# Meeting a small, greasy helix edged with charge

A protein surface built from a helix, a strand and the loop between them poses a mixed chemical problem. The helix here offers mostly small, nonpolar side chains, which give a partner little to hold. The strand adds larger greasy residues and an acid, the loop is largely polar, and lysines stand at the edge. A binder must cover the nonpolar ground closely while giving the polar groups suitable partners.

The target is a DUF4369 domain-containing protein from *Pedobacter yulinensis*. The binder is a minibinder of 83 residues, mostly helical. Everything below, structures and outcomes alike, is computed by a prediction model; no experiment has tested it.

Target sequence: MTVKTIRCYVLLSVIISIGLGCKKAVQVQPPVKGDLKINLLGNMVPQTFDIENGMFAVIQFKGSHLKYRFDLNRIDANYYVGLLAAAQKTSTTIKVYVTKQTEIVSMEK

Starting binder sequence: QEFFSPEFLEMYDDAKAELKSVKDPEAKKFISRSLKDAAKAIKTGSKLPSRINIMFLYYAQNDNDLEKAYEAYKAAEKALRQQ

Predicted starting complex, target first:
Amino acid sequence: MTVKTIRCYVLLSVIISIGLGCKKAVQVQPPVKGDLKINLLGNMVPQTFDIENGMFAVIQFKGSHLKYRFDLNRIDANYYVGLLAAAQKTSTTIKVYVTKQTEIVSMEK
Amino acid sequence: QEFFSPEFLEMYDDAKAELKSVKDPEAKKFISRSLKDAAKAIKTGSKLPSRINIMFLYYAQNDNDLEKAYEAYKAAEKALRQQ
Repeated sequence: MTVKTIRCYVLLSVIISIGLGCKKAVQVQPPVKGDLKINLLGNMVPQTFDIENGMFAVIQFKGSHLKYRFDLNRIDANYYVGLLAAAQKTSTTIKVYVTKQTEIVSMEK
Repeated sequence: QEFFSPEFLEMYDDAKAELKSVKDPEAKKFISRSLKDAAKAIKTGSKLPSRINIMFLYYAQNDNDLEKAYEAYKAAEKALRQQ
């Protein structure tokens, strides 16, 4: 049993631990701020970047006509700017989580 | 999670290495100041001003060309002032 038991705790409501090690067996969503629901958009490849109001990155992903917004004033914005830039440069995917359909909450490789 | 991804740090290092190749004096001055601010934020683990993140997004979009990133940033900045 490992300290990554936070993941196992998240699985508690789902399952008889199959145990071992942590499985994201359920639709684990990133932490939710307040009442907002966070949804997995998918594994996306950034295509273009633009700027809105000097405060938001506006991102188009390959295969989508929608524009997504990412707040550049967040304390953790630099982390995600690196992920976005690298994924765009190499045409690789990042996993994107959104709220309100088009507002990016977090991303991961 | 750290405030700066390895990907960001690699991009920062690339920009630092390219700085000496920048010809336009205004671009070079702006980029040099931005990289100094980034270095301080990296050292102290603090937030990077959003204008610097904007510059790095344009850097990536313009094939890691610092002068093109600067021109894109300045054009975007001008457009925002006129709204």

On the target, the helix runs through Ala77 to Lys89, the strand carries Phe49 to Glu52, and the loop spans Leu72 to Asp76. The binder meets them with its N-terminal segment, helix 1, the loop around Lys47 and helix 3. Each variant is compared with the parent sequence, the best design so far, which changes only when a variant is predicted to surpass it.

## Helix 1, the Lys47 loop and helix 3

The first variant is p.Met11Trp, in the binder's helix 1. Met11 rests on the target's Ala85. When p.Met11Trp is introduced, the complex with the target is predicted to be much weaker, so the parent sequence stands. Trp11 has no steady target contact, and nearby Phe4 leaves the target's Asn78. Tryptophan is probably too bulky for a spot that suits slim methionine.

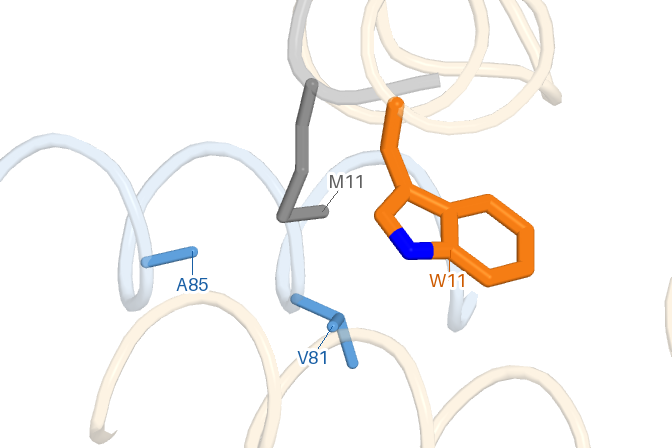
Close-up of p.Met11Trp near the target's Val81 and Ala85, with the old side chain gray, the new one orange and target residues blue. Here and below, any dashes link polar atoms that lie close in one sampled model; the description keeps to bonds found in a majority of the models.

The next replacement is p.Lys47Leu, in the loop before helix 3. Lys47 lies along the target's Asn73, Arg74 and Ile75. Note re p.Lys47Leu: it is predicted to weaken affinity for the target, and the parent sequence is kept. Leu47 only grazes the same three residues. Leucine is shorter and has no polar end, which probably suits this largely polar loop less well.

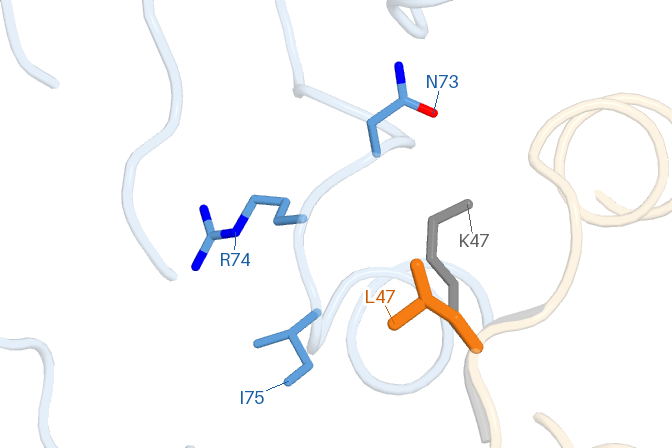
Close-up of p.Lys47Leu with the target's Asn73, Arg74 and Ile75.

Two replacements come together in p.Ile54Leu/p.Leu80Ala. Ile54, in helix 3, touches the target's Ile51, Gly54 and Leu72; Leu80, in helix 4, touches the target's Asn53. What p.Ile54Leu/p.Leu80Ala does, basically, is reduce predicted binding, and the parent sequence remains. Leu54 keeps Ile51 and Leu72 but loses Gly54, while Ala80 reaches nothing steadily. Lost nonpolar contact is a likely cause, though the pair cannot be separated.

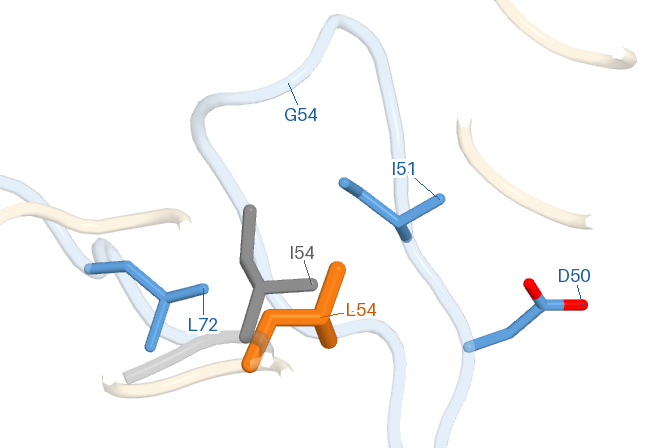
Close-up of p.Ile54Leu with the target's Asp50, Ile51, Gly54 and Leu72.

## The N-terminal segment and the helices beside it

The p.Glu2Pro variant changes the loop leading into helix 1, where Glu2 just brushes the target's Tyr79. The grip of the p.Glu2Pro variant on the target tightens in the prediction, and it becomes the new parent sequence. Pro2 now rests on Tyr79, as does the binder's Gln1. A compact nonpolar side chain probably suits the aromatic ring better than a charged one.

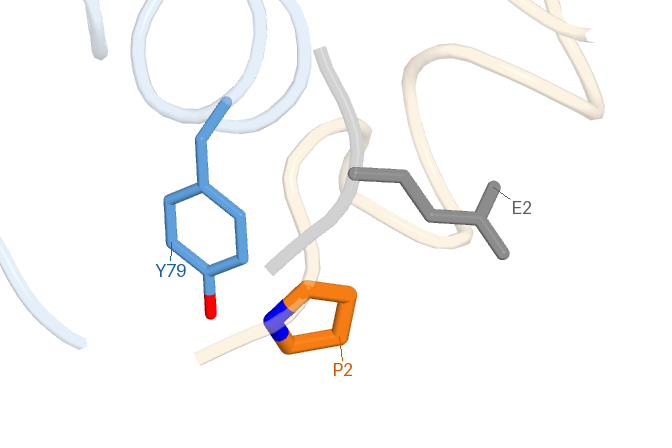
Close-up of p.Glu2Pro with the target's Tyr79.

In helix 3, p.Asn53Phe replaces a residue that hydrogen-bonds to the target's Asn78 and lies against Val81. When p.Asn53Phe is introduced, the complex with the target is predicted to be much weaker, and the parent sequence is retained. Phe53 actually touches more of the target: Leu72, Ala77, Asn78 and Val81. But the hydrogen bond is gone, and the binder's Glu7 and Phe8 lose contacts with the target's helix. The larger ring probably disturbs its surroundings more than its own contacts repay.

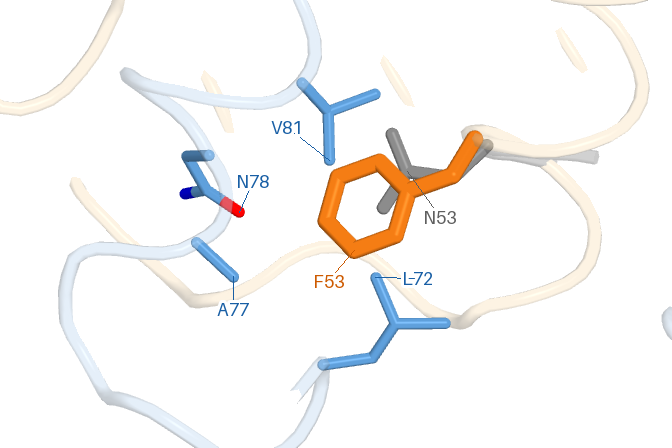
Close-up of p.Asn53Phe with the target's Leu72, Ala77, Asn78 and Val81.

Helix 1 is the site of p.Glu7Arg. Glu7 sits over the target's Gly82, Leu83 and Ala86 and forms a salt bridge with Lys109. Note re p.Glu7Arg: it is predicted to weaken affinity for the target greatly, leaving the parent sequence in place. Arg7 still covers Gly82 and Ala86 and adds Ala85, but it gives up the salt bridge and comes close to the target's Lys89. Like charges repel, which probably explains the loss.

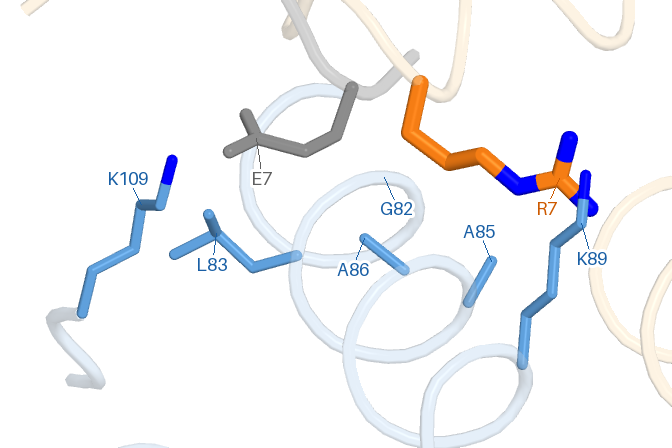
Close-up of p.Glu7Arg with the target's Gly82, Leu83, Ala85, Ala86, Lys89 and Lys109.

The p.Pro2Val variant returns to the N-terminal loop, where Pro2 rests on the target's Tyr79. What p.Pro2Val does, basically, is leave predicted binding as it was, and the parent sequence is unchanged. Val2 leans on the target's Ile75 instead, and the binder's Gln1 comes away from Tyr79, while Phe8 and Asn53 gain contact with Asn78. One compact nonpolar residue probably stands in for another, with gains and losses nearby roughly in balance.

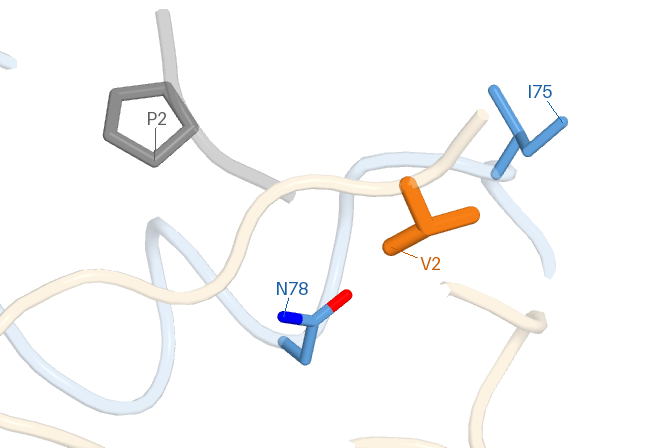
Close-up of p.Pro2Val with the target's Ile75 and Asn78.

At the very start of the chain, p.Gln1Trp replaces a residue that lies against the target's Tyr79. The grip of the p.Gln1Trp variant on the target loosens markedly in the prediction, and the parent sequence carries on. Trp1 leaves Tyr79 and settles against the target's Asp76. A large, mostly nonpolar ring is probably a poor neighbor for a charged acid.

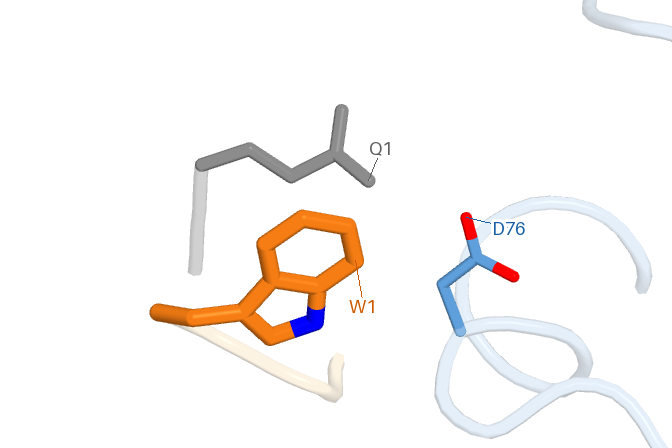
Close-up of p.Gln1Trp with the target's Asp76.

## Helix 3, its far end and the first residue

The p.Phe56Gln variant alters helix 3, where Phe56 only just meets the target's Val81. When p.Phe56Gln is introduced, the complex with the target is predicted to be weaker, so the parent sequence is not replaced. Gln56 gains contact with the target's Val81 and Ala85, so its own contacts do not explain the result. Losing the aromatic ring may matter in a way they do not show.

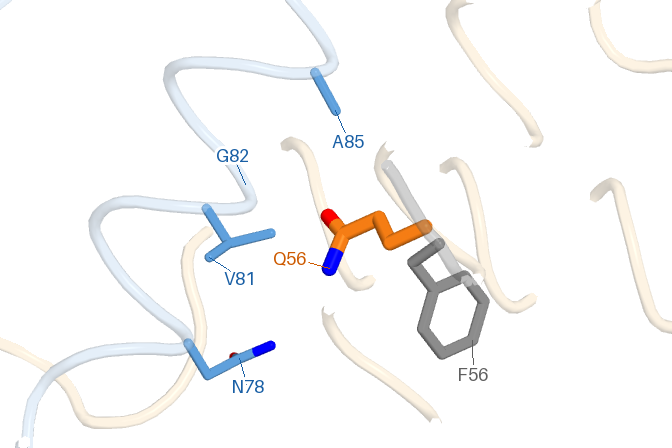
Close-up of p.Phe56Gln with the target's Asn78, Val81, Gly82 and Ala85.

Just past helix 3, p.Asn64Asp changes a loop residue that lies against the target's Lys89. Note re p.Asn64Asp: it is predicted to improve affinity for the target, and it becomes the parent sequence. Asp64 keeps the contact with Lys89 and adds a salt bridge to it. The change supplies the negative charge that asparagine lacks, a likely reason for the gain.

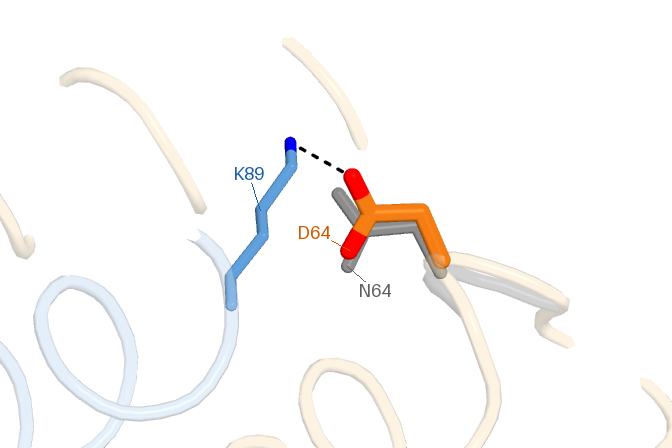
Close-up of p.Asn64Asp with the target's Lys89.

The p.Gln1His variant revisits the first residue, which still touches the target's Tyr79. What p.Gln1His does, basically, is reduce predicted binding by a large margin, and the parent sequence holds. His1 makes no steady contact with the target, and the neighboring Pro2 also leaves Tyr79. The loss of this shared contact is the likeliest reason.

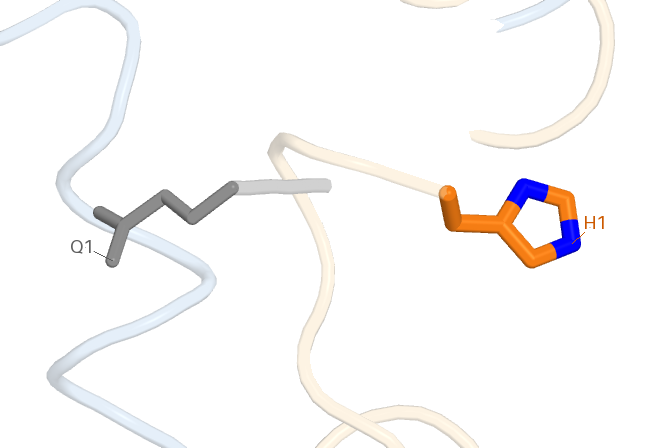
Close-up of p.Gln1His, with no target residue close enough to be drawn.

## The two loops facing the target's helix and its leading loop

In the loop before helix 3, p.Leu48Gln replaces a residue whose side chain rests on the target's Asn78 and whose backbone hydrogen-bonds to it. The grip of the p.Leu48Gln variant on the target neither tightens nor loosens in the prediction, and the parent sequence is kept. Gln48 loses both contacts. Elsewhere, the binder's Gln1 hydrogen-bonds to the target's Tyr80 and Phe3 gains a backbone hydrogen bond with Tyr79, which may offset the loss.

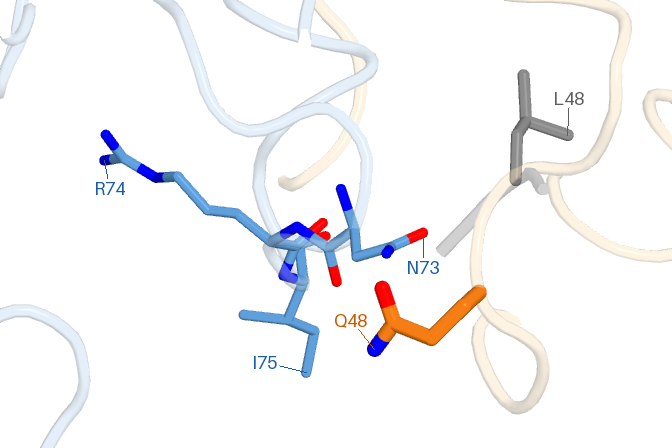
Close-up of p.Leu48Gln with the target's Asn73, Arg74 and Ile75.

The p.Phe56Leu variant again concerns the helix 3 residue that scarcely reaches the target's Val81. When p.Phe56Leu is introduced, the complex with the target is predicted to be much weaker, and the parent sequence stays. Leu56 meets Val81 as lightly as phenylalanine did, so the contacts do not account for so large a drop. As with glutamine here, the aromatic ring is lost, and that may be what counts.

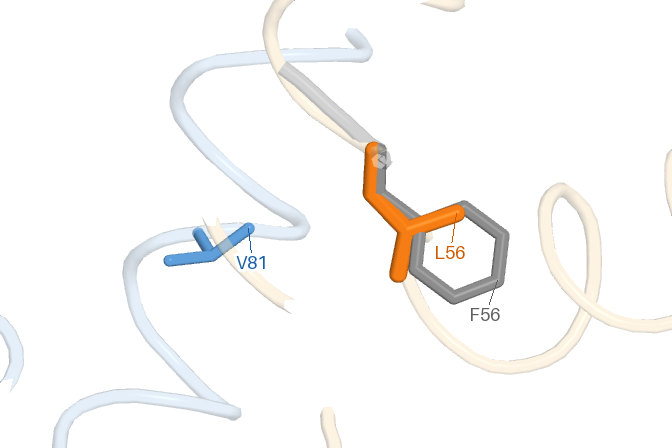
Close-up of p.Phe56Leu with the target's Val81.

The double variant p.Phe8Ser/p.Lys47Glu touches helix 1 and the loop. Phe8 covers the target's Val81 and Gly82; Lys47 lies along Asn73, Arg74 and Ile75, and its side chain hydrogen-bonds to the backbone of Leu72. Note re p.Phe8Ser/p.Lys47Glu: it is predicted to leave affinity for the target as is, so the parent sequence does not change. Ser8 hydrogen-bonds to the target's Asn78, whereas Glu47 keeps only Ile75. New polar contacts may compensate for lost ones, but neither replacement can be judged alone.

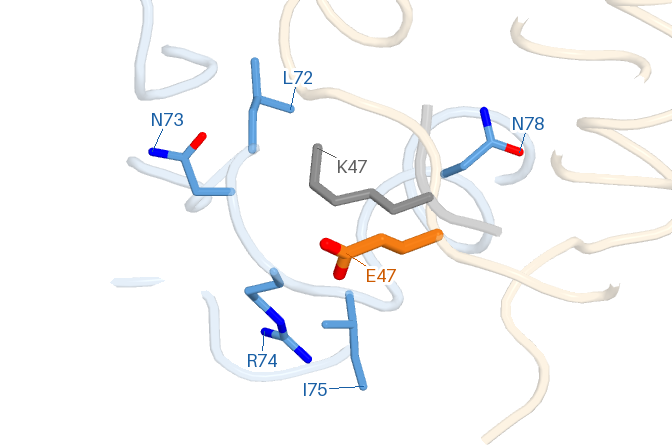
Close-up of p.Lys47Glu with the target's Leu72, Asn73, Arg74, Ile75 and Asn78.

Another pair, p.Pro2Glu/p.Phe3Ala, alters the N-terminal loop. Pro2 rests on the target's Tyr79 and Phe3 on Ile75. What p.Pro2Glu/p.Phe3Ala does, basically, is leave predicted binding as it was, and the parent sequence continues. Glu2 barely meets Tyr79, and Ala3 gives up Ile75 but gains a backbone hydrogen bond with Tyr79. That bond may make up for the lost side-chain contact, though the pair hides each residue's share.

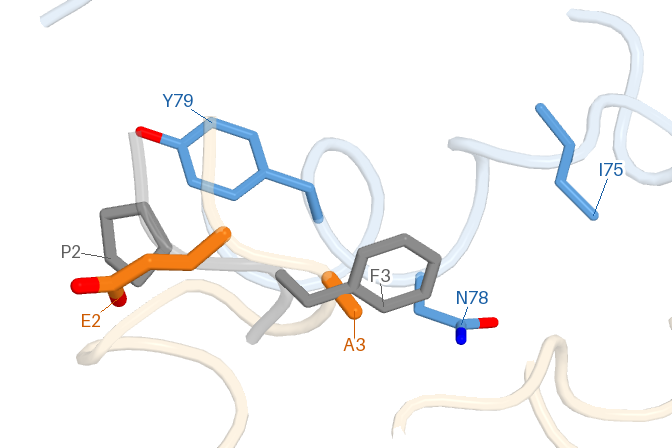
Close-up of p.Pro2Glu/p.Phe3Ala with the target's Ile75, Asn78 and Tyr79.

The variant p.Phe3Met/p.Ala38Val pairs the same loop with helix 2. Phe3 rests on the target's Ile75, while Ala38 has no steady contact with the target. The grip of the p.Phe3Met/p.Ala38Val variant on the target tightens in the prediction, and it becomes the parent sequence. Met3 keeps Ile75 and adds a backbone hydrogen bond with Tyr79; Val38 still touches nothing on the target. The added bond is a plausible contributor, but Val38 could also help from within the binder.

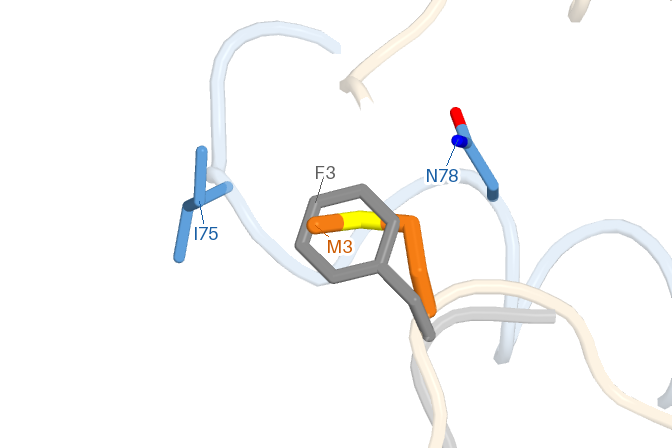
Close-up of p.Phe3Met with the target's Ile75 and Asn78.

## The middle of helix 3 and the charged side of helix 1

The p.Leu57Thr variant changes a helix 3 residue that sits among the target's Phe49, Val81 and Ala85. When p.Leu57Thr is introduced, the complex with the target is predicted to be weaker, and the parent sequence is retained. Thr57 keeps Phe49 and meets Ile51, but loses Val81 and Ala85. Threonine is smaller and more polar, so it probably fills this greasy spot less well.

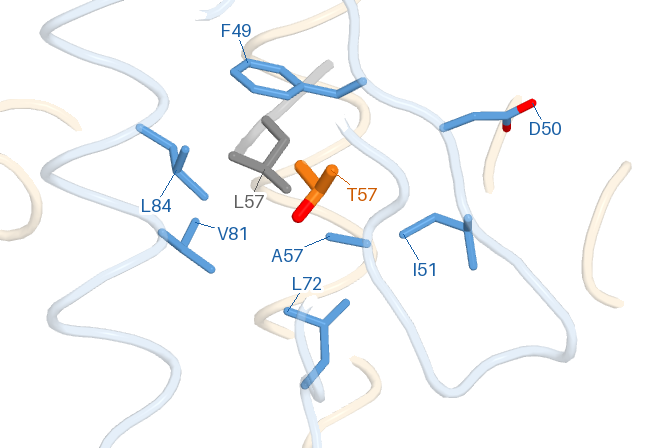
Close-up of p.Leu57Thr with the target's Phe49, Asp50, Ile51, Ala57, Leu72, Val81 and Leu84.

One turn further along, p.Ala60Met replaces a small residue that rests on the target's Ala85. Note re p.Ala60Met: it is predicted to weaken affinity for the target greatly, and the parent sequence remains. Met60 keeps Ala85 and adds Lys89, yet the binder's Tyr58 loses its hydrogen bond to the target's Asp50. The longer side chain probably needs room that this close contact lacks.

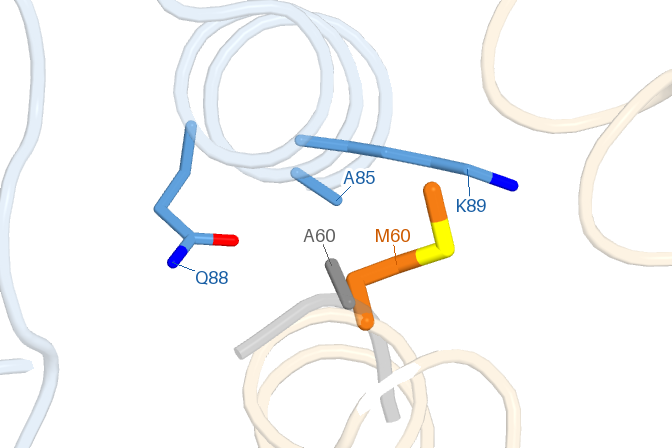
Close-up of p.Ala60Met with the target's Ala85, Gln88 and Lys89.

In the current parent sequence, p.Glu7Arg is tried again. Glu7 still covers the target's Gly82, Leu83 and Ala86 and pairs with Lys109. What p.Glu7Arg does, basically, is reduce predicted binding by a large margin, and the parent sequence is unaltered. Arg7 touches Ala85 and Ala86 but loses the salt bridge and again nears Lys89, while the binder's Asp64 loses its contact with that lysine. Charge repulsion remains the likely reason.

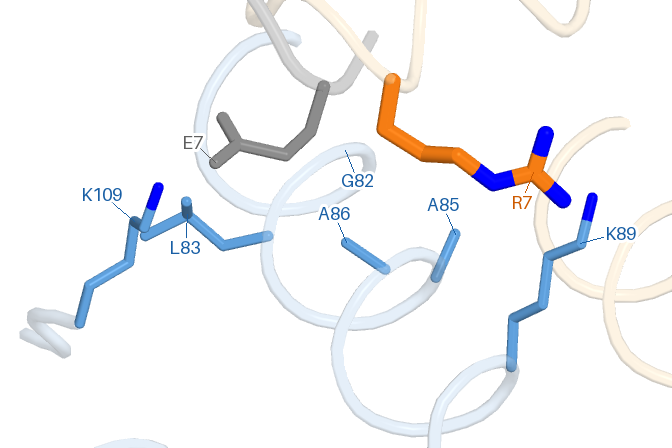
Close-up of p.Glu7Arg in the later parent sequence, with the target's Gly82, Leu83, Ala85, Ala86, Lys89 and Lys109.

## What this target wants from a binder

The best design overall is the starting sequence with p.Glu2Pro, p.Phe3Met, p.Ala38Val and p.Asn64Asp. It is predicted to bind far better than the start, in a confidently modelled pose.

Best binder sequence: QPMFSPEFLEMYDDAKAELKSVKDPEAKKFISRSLKDVAKAIKTGSKLPSRINIMFLYYAQNDDDLEKAYEAYKAAEKALRQQ

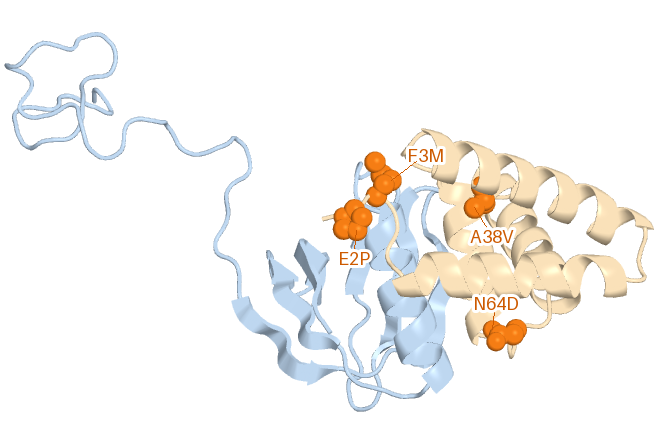
The whole complex, with the target pale blue, the binder pale orange and the side chains that differ from the start shown as orange spheres.

The predictions favor close packing against the target's helix, with side chains sized to the space. Met11 and Ala60 both meet Ala85, and a bulkier residue at either place is predicted to cost a great deal. Leu57 should stay greasy, and Asn53 should stay polar and modest in size to keep its hydrogen bond to Asn78. Phe56 is best left aromatic, although its contacts do not say why.

Charge matters at the lysine edge. An acid at position 7 pairs with Lys109, one at position 64 pairs with Lys89, and arginine at position 7 is predicted to be harmful in both settings tried.

In the N-terminal segment, Gln1 is favored against Tyr79 over tryptophan or histidine. Position 2 accepts proline or valine equally; glutamate is worse in the starting design but costs nothing alongside Ala3, so that preference is not absolute. Methionine at position 3 looks favorable, with the doubt that Val38 arrived with it.

At position 47, lysine is favored over leucine; glutamate was tried only together with Ser8, so its own effect is unknown. Position 48 appears tolerant. The broader lesson is that more contact is not always better: Phe53, Gln56 and Met60 all touch more of the target, and all are predicted to bind less well.